The target was a PadR-like family transcriptional regulator from Thomasclavelia.

Target sequence: MAREQYQRLTEPMFYLLLTVIEENHGYAMMQDIQMLSHNRVKVGNGTMYNLLDRFMNDGIIELTGVEARKKYYKITSKGLELLKQERRLLKQQIDDSDFLEK

Starting nanobody binder, numbered sequentially along the chain like the target: QVQLVESGGGLVQAGASLRLSCAASGSVTYGSNTVLGWYRQAPGKQRELVAAINGLVGSENYADSVKGRFTISRDRAKNMVYLQMNSLKPEDTAVYYCNFDRKTRTSEYNSWGQGTQVTVSS

This is the structural model for those sequences.
């Protein structure tokens, strides 16, 4: 119980973290989420900045700079491990449902 | 930090197809500002962009002279970039170079392969 930080990443969280594996900023992240997900995932301004604040507070991402009033972020090692863990769980669900591909 | 090796070039007749491959190794990562591309240089001419693909989101860009004939693609798991070249013309004759360009707020990493020759005879 006390050793669990997150149970699962939501789809918006997953895609947001993908966009900050390399340093990125808010407007570009919103565009990248939409393009990377092929328009399936849309994150509005308020939701995105709420997630960014939560991830910073939890040490999942970090602020790496501010230029021209844009805040830049990058995933931390903790965040990268959470992202990799979610990927492993998604892979397991795919494997568990392989019989659907007949 | 990123090493690139092209392959798949050769001599073909006009109208034929070729597929170029580029294997990337080293510190390969894909961010919003990562662009993989194919450039070409014909004898006596400047190197020109042929096709580019954004490393994170996969958006593609093509030179007008190759639109509808060439397709860029990538395999992120294998760190491969491809150029499918259909309906080849003698004017496509050039050395083709793979390029990996990654810009961050504070730095830029730009790598080139050694090139692969494509010769299209009439």
């Amino acid at each position: 119980m006390a050793r669990e930080q997150y149970q699962r990443l939501t789809e918006p969280m997953f895609y947001l973290l993908l966009t900050v594996i390399e340093e990125n900023h808010g407007y570009a992240m919103m565009q990248d989420i939409q393009m990377l997900s092929h328009n399936r995932v849309k994150v509005g301004n308020g939701t995105m900045y709420n997630l960014l604040d939560r991830f910073m507070n939890d040490g999942i991402i970090e602020l790496t700079g501010v230029e021209a009033r844009k805040k830049y972020y990058k995933i931390t090692s903790k965040g990268l491990e959470l992202l990799k863990q979610e990927r492993r769980l998604l892979k397991q669900q795919i494997d568990d449902s392989d019989f659907l591909e007949k | 930090q990123v090493q690139l090796v092209e392959s798949g070039g050769g001599l073909v007749q006009a109208g034929a197809s070729l597929r170029l491959s580029c294997a990337a190794s080293g510190s390969v990562t894909y961010g919003s500002n990562t662009v993989l591309g194919w450039y070409r240089q014909a004898p006596g001419k400047q190197r020109e962009l042929v096709a580019a693909i954004n490393g994170l989101v996969g958006s593609e860009n093509y030179a007008d002279s190759v639109k509808g004939r060439f397709t860029i693609s990538r395999d992120r798991a294998k760190n491969m970039v491809y150029l499918q070249m259909n309906s080849l013309k003698p004017e496509d004759t050039a050395v083709y170079y793979c390029n990996f360009d990654r810009k961050t707020r504070t730095s830029e990493y730009n790598s080139w392969g050694q090139g692969t020759q494509v010769t299209v005879s009439s």

Every structure and every effect on binding described here came from computation, not experiment.

With E60I and R102Q swapped into the starting design, the first baseline, the binder ended up weaker in the prediction. Binder Arg102, in the CDR3 loop, had formed a salt bridge with target Glu22, whereas the neutral Gln102 only rested against it. Binder position 60, in CDR2, made no lasting contact before or after. Losing the charge pair may have cost more than was recovered by a new hydrogen bond from the backbone of binder Arg105 to target Glu23.

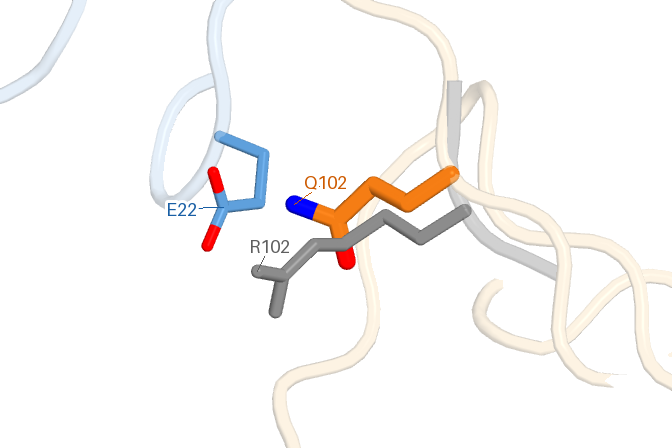
R102Q beside target Glu22, with the old side chain in gray, the new one in orange and target residues in blue. Throughout, dashed lines are the polar contacts of just the one model drawn; the description keeps to bonds found in a majority of the models.

Calculations indicated that L56G with T104I strongly disfavored complex formation. Binder Leu56, in CDR2, had packed against Asp32 on a target helix, while Thr104 in CDR3 had no steady partner. The mutant could not be placed on the target with confidence. Glycine has no side chain to pack, which offered a likely explanation, although the two replacements were not separated.

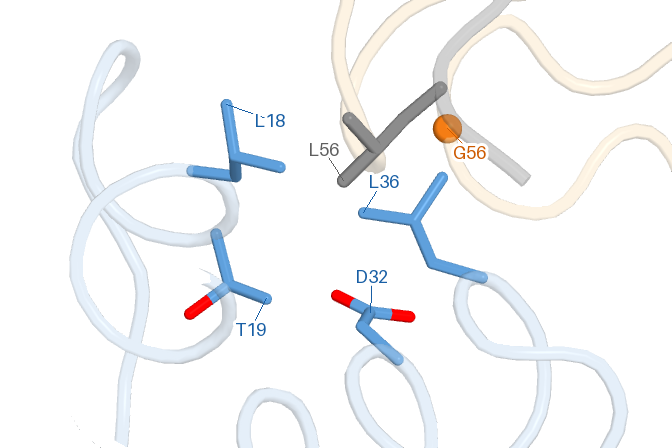
L56G overlaid on the baseline pose, near target Leu18, Thr19, Asp32 and Leu36.

For the L56F and R105K mutant, the forecast was much poorer binding. Binder Arg105 had lain against target Glu23, Glu67 and Tyr72, formed salt bridges with both glutamates and hydrogen-bonded to the backbone of Thr64. No reliable complex emerged. Lysine keeps the charge but lacks arginine's flat guanidinium group, which can serve several partners at once, and phenylalanine may have fitted poorly in leucine's place.

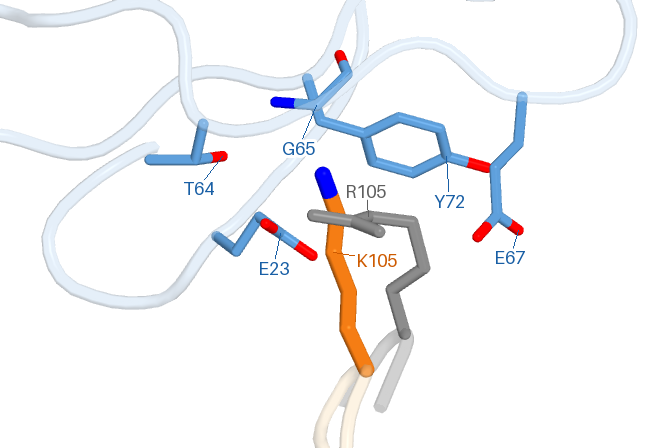
R105K overlaid on the baseline pose, among target Glu23, Thr64, Glu67 and Tyr72.

When L56D and R105Q were made, the binder was expected to bind far less well. Its position on the target became uncertain. Aspartate at binder position 56 would have faced the like charge of target Asp32, and glutamine at 105 could not have kept the salt bridges to target Glu23 and Glu67. Either could have accounted for the loss.

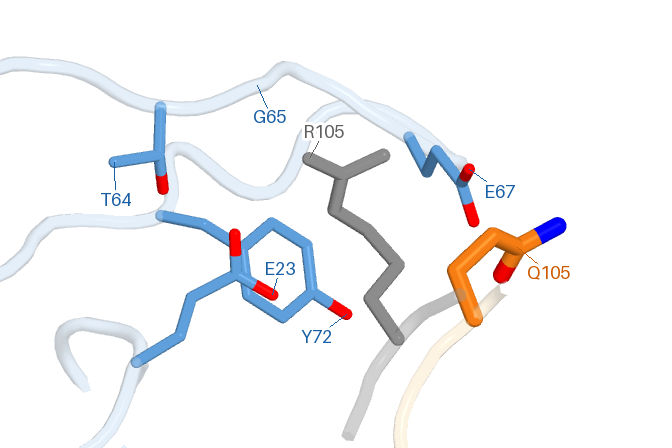
R105Q overlaid on the baseline pose, with target Glu23, Thr64, Glu67 and Tyr72.

Swapping Y30I and S32G into CDR1 left a much weaker binder by prediction. Binder Tyr30 had only grazed target Glu22, but binder Ser32 had hydrogen-bonded to target Asp32. The model settled on no convincing arrangement. Glycine removed a hydroxyl well suited to a carboxylate and may have loosened the loop, though tyrosine could also have supported the loop's shape.

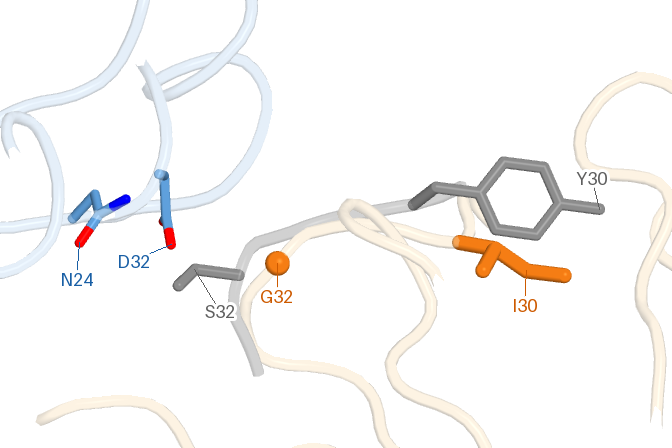
S32G and Y30I, shown with target Asp32 and Asn24.

The calculations showed V57P with R105L to be highly unfavorable to the complex. Binder Val57, in CDR2, had nestled against target Asp32, Met35 and Leu36, a partly hydrophobic helix face. The mutant had no dependable binding mode. Proline may have distorted that loop, while leucine offered none of the polar interactions of binder Arg105.

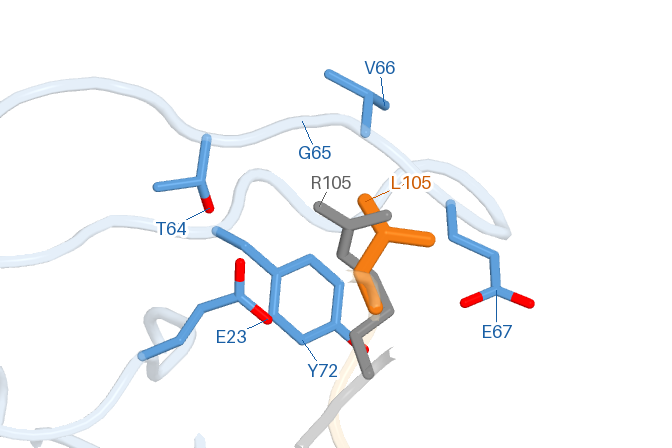
R105L near target Glu23, Thr64, Glu67 and Tyr72.

The verdict on the D101L and R102Q mutant was far better predicted binding, and it became the baseline. Binder Gln102 now hydrogen-bonded to target Glu22 in place of the salt bridge, and binder Leu56 gained packing on target Thr19. Position 101, in CDR3, had no steady target contact as either residue. Since R102Q had also appeared in the weaker first mutant, suspicion fell on D101L, which may have reshaped the loop or removed a negative charge near an acidic surface. It was never tested alone, however, and the contacts did not explain so large a gain.

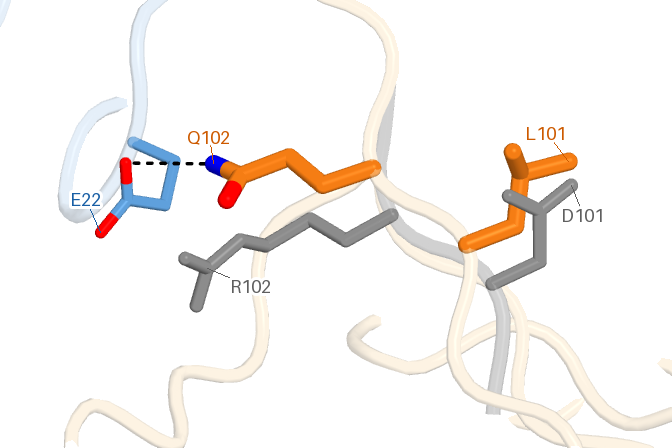
R102Q and D101L, shown with target Glu22.

Once L56W and V57T were added to this baseline, the binder was expected to bind much worse. Binder Leu56 had been packing on target Thr19, Asp32 and Leu36, and Val57 on target Asp32 and Met35. No trustworthy pose was found. Tryptophan may have been too bulky, and threonine, although shaped like valine, would have brought a hydroxyl toward the nonpolar methionine.

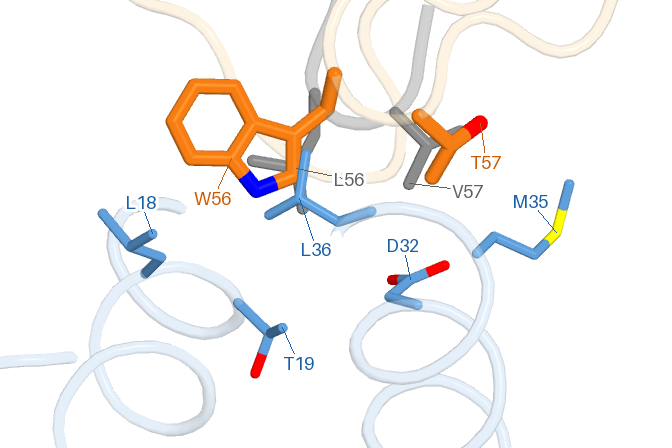
L56W and V57T against target Thr19, Asp32, Met35 and Leu36.

Putting in L56D and R105I produced a far weaker binder in the model. The complex again lacked a credible geometry. The pair reversed the chemistry of both sites, placing a charge where binder Leu56 had packed on target Thr19, Asp32 and Leu36, and a hydrocarbon where binder Arg105 had paired with target Glu23.

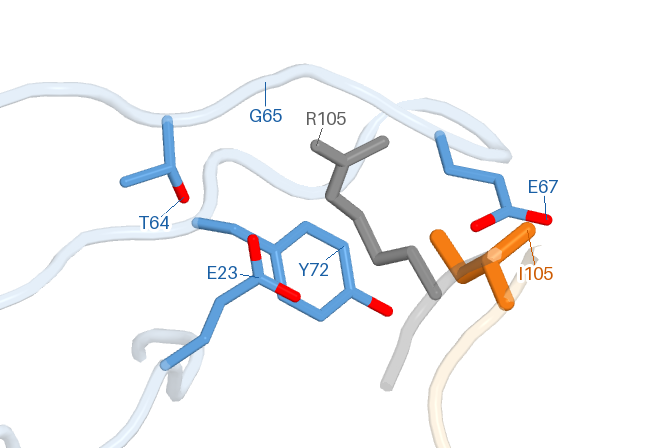
R105I overlaid on the baseline pose, near target Glu23, Thr64, Glu67 and Tyr72.

Computation indicated that G31N with S32L weighed heavily against complex formation. Binder Asn31 packed on target Glu22, which glycine had only brushed, and binder Leu32 traded serine's hydrogen bond to target Asp32 for packing on target Thr19, Asp32 and Leu36. Binder Arg105 also regained its salt bridge to target Glu67. However, binder Thr29 lost its hydrogen bond and packing with target Glu22, and binder Leu56 lost target Thr19. The larger side chains seemed to have gained their contacts by displacing better ones.

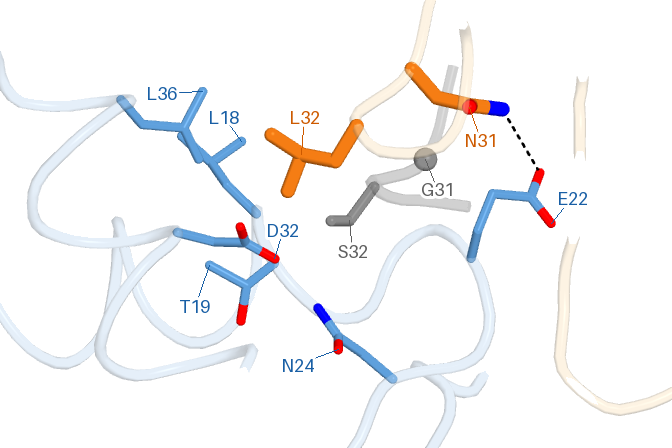
S32L and G31N, with target Thr19, Glu22, Asp32 and Leu36.

For the V57F and T104N mutant, the prediction was a steep fall in binding. Binder Val57 had sat against target Asp32 and Met35, whereas Thr104 had scarcely reached target Glu23. With no well-defined complex to inspect, one reasonable inference was that an aromatic ring did not fit where the compact valine had.

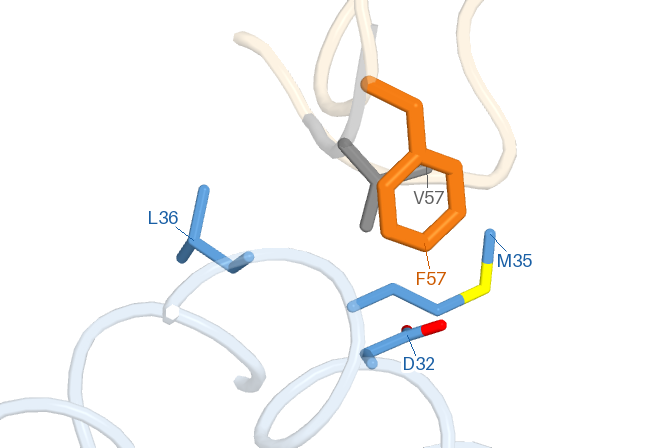
V57F beside target Asp32, Met35 and Leu36.

When L56M and T104D were introduced, the binder was predicted to bind far more weakly. Its placement was unresolved. Methionine is hydrophobic but lacks the branched shape with which binder Leu56 had met target Thr19, Asp32 and Leu36. Aspartate at binder position 104 may also have been repelled by target Glu23, so methionine could not be judged alone.

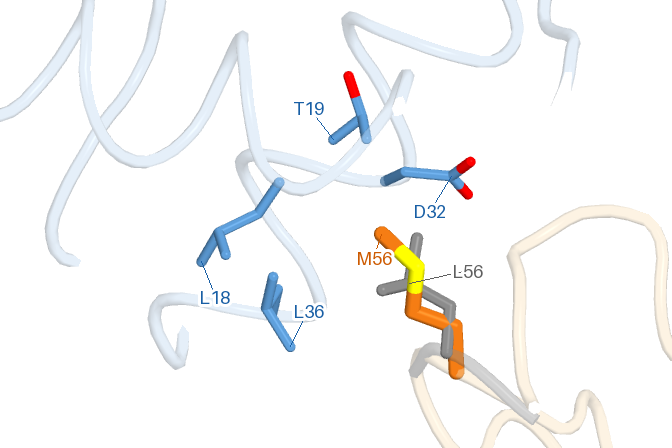
L56M among target Leu18, Thr19, Asp32 and Leu36.

With V57G and T104A swapped in, the binder came out much weaker in the calculation. The mutant found no secure seat on the target. Glycine removed the side chain that had covered target Asp32 and Met35, probably a greater loss than the marginal contact between binder Thr104 and target Glu23.

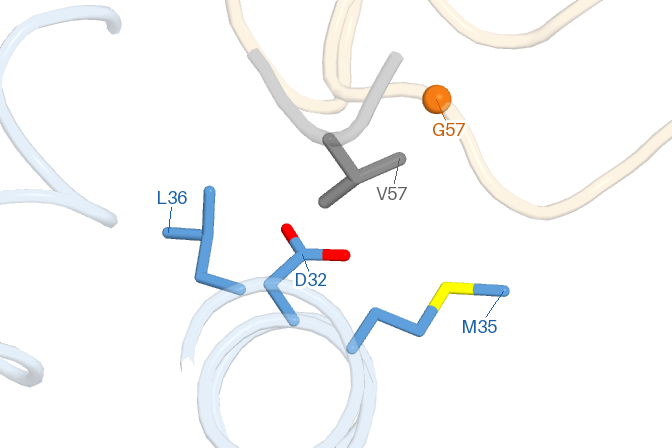
V57G near target Asp32, Met35 and Leu36.

The calculations suggested that N33R with R105H disfavored the complex. Binder His105 kept the backbone hydrogen bond to target Glu23 and packed on target Glu23, Gly65, Glu67 and Tyr72. The salt bridge, however, became an ordinary hydrogen bond, and the link to the backbone of target Thr64 vanished. In CDR1, binder Asn33 had skimmed target Glu22 and Glu23, Arg33 merely skimmed target Glu23 and His25, and binder Ser32 gained a hydrogen bond to target Asn24. Histidine, flat and polar but shorter and mostly uncharged, appeared to be a partial substitute for arginine.

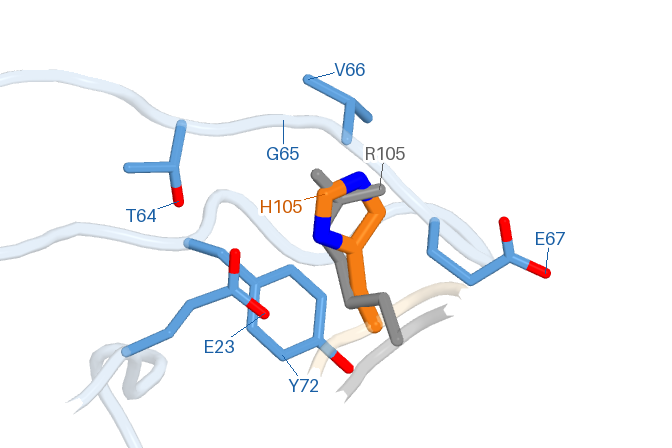
R105H with target Glu23, Thr64, Gly65, Glu67 and Tyr72.

The outlook for the N33L and S59E mutant was weaker modelled binding. Binder Leu33 stayed peripheral, just reaching target Glu23 and Tyr72, while Glu59 in CDR2 packed on target Met35, which serine had hardly met. Meanwhile binder Thr29 and Gln102 both lost their hydrogen bonds to target Glu22, and binder Arg105 stopped packing on target Glu23. Those losses probably outweighed the new contact at the edge.

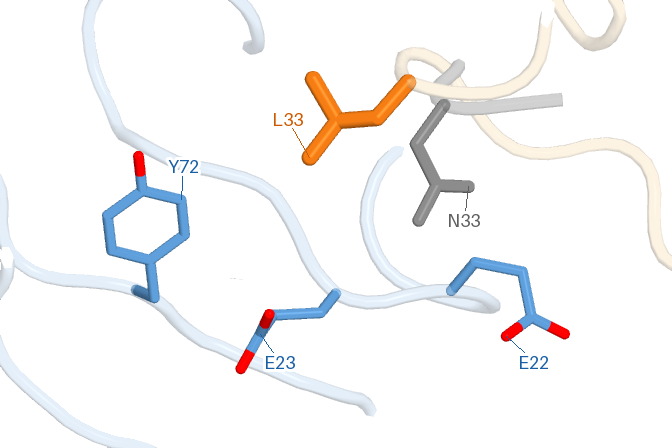
N33L near target Glu22, Glu23 and Tyr72.

When T34I and E60I were made, the binder was expected to bind better, and this mutant became the baseline. Binder Thr34, in CDR1, had no steady contact, Ile34 touched target Glu22 only lightly, and position 60 remained without a partner. These contacts explained little. Isoleucine may have steadied CDR1, or removing binder Glu60 may have eased repulsion from the acidic site, but E60I had also been part of the weaker first mutant, and neither replacement was isolated.

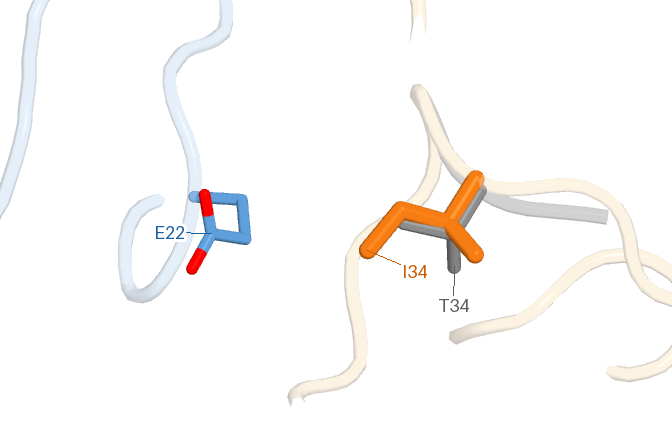
T34I beside target Glu22.

Swapping Y30I and L56S into that baseline gave a far weaker predicted binder. Binder Tyr30 had lightly touched target Ile21 and Glu22, and Leu56 had still packed on target Thr19, Asp32 and Leu36. No firm pose resulted. A small, polar serine would have left that patch uncovered, although Y30I had now appeared in two poor mutants and could have shared the blame.

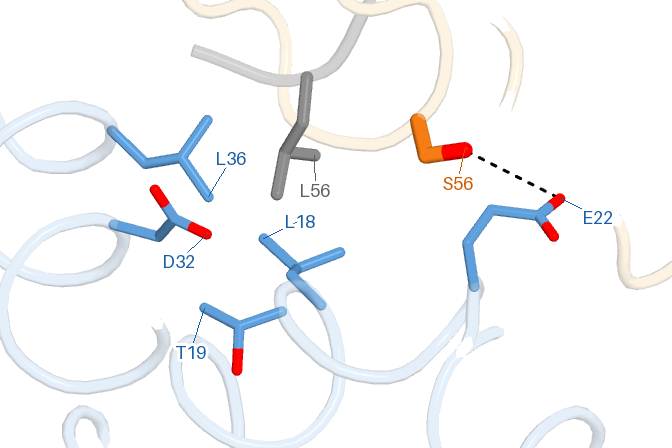
L56S with target Thr19, Glu22, Asp32 and Leu36.

Calculations indicated that V57D with R105F sharply disfavored association. The modelled complex was not reliable. Aspartate would have set a negative charge against target Asp32, Met35 and Leu36, where binder Val57 had packed. Phenylalanine might have lain against target Tyr72, but it could not reproduce arginine's bonds to target Glu23 and the Thr64 backbone.

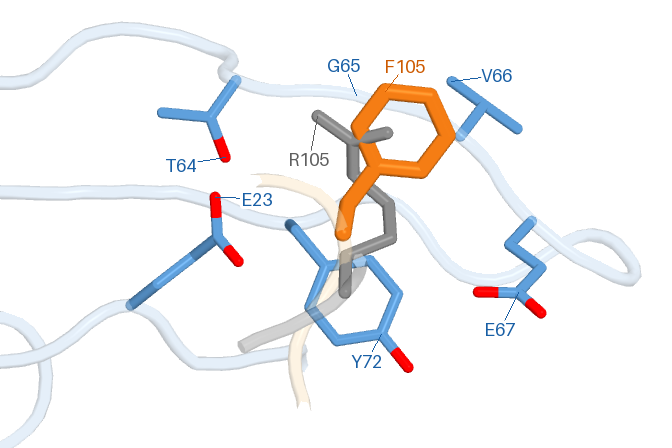
R105F among target Glu23, Thr64, Glu67 and Tyr72.

The best design overall carried T34I, E60I, D101L and R102Q. It was predicted to bind far better than the starting nanobody, through a confidently modelled interface.

Its sequence was: QVQLVESGGGLVQAGASLRLSCAASGSVTYGSNIVLGWYRQAPGKQRELVAAINGLVGSINYADSVKGRFTISRDRAKNMVYLQMNSLKPEDTAVYYCNFLQKTRTSEYNSWGQGTQVTVSS

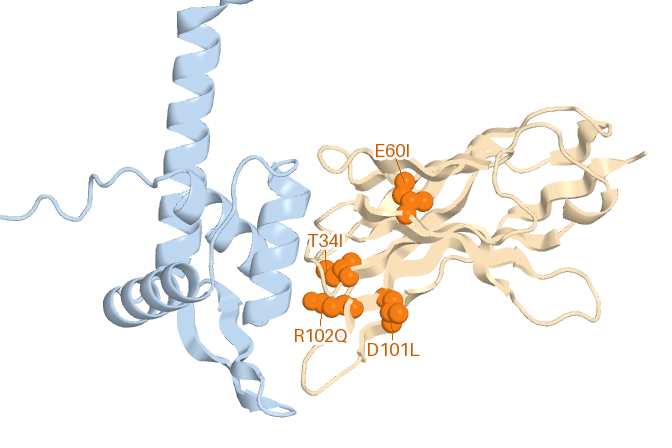
The whole final complex, with the target in pale blue, the binder in pale orange and side chains that differ from the start as orange spheres.

The predictions favored a binder that joined an acidic loop to a partly hydrophobic helical patch on this target. At binder position 105 they favored arginine, which paired with target Glu23, hydrogen-bonded to the Thr64 backbone and lay across Gly65, Glu67 and Tyr72. At 56 and 57 they favored the branched aliphatic side chains of leucine and valine, together covering target Thr19, Asp32, Met35 and Leu36. Neutral hydrogen-bonding residues completed the interface, with binder Thr29 and Gln102 on target Glu22 and binder Ser32 on target Asn24 and Asp32.

Because replacements came in pairs, the case against any single one remained an inference. The predictions nonetheless argued against replacing binder Arg105, even with lysine, against enlarging, shrinking or adding polarity to Leu56 and Val57, and against crowding CDR1 or disturbing the hydrogen bonds to target Glu22. Both predicted gains kept the main anchors and included the exchange of a binder acid, Asp101 or Glu60, for a hydrophobic residue that made no steady contact with the target.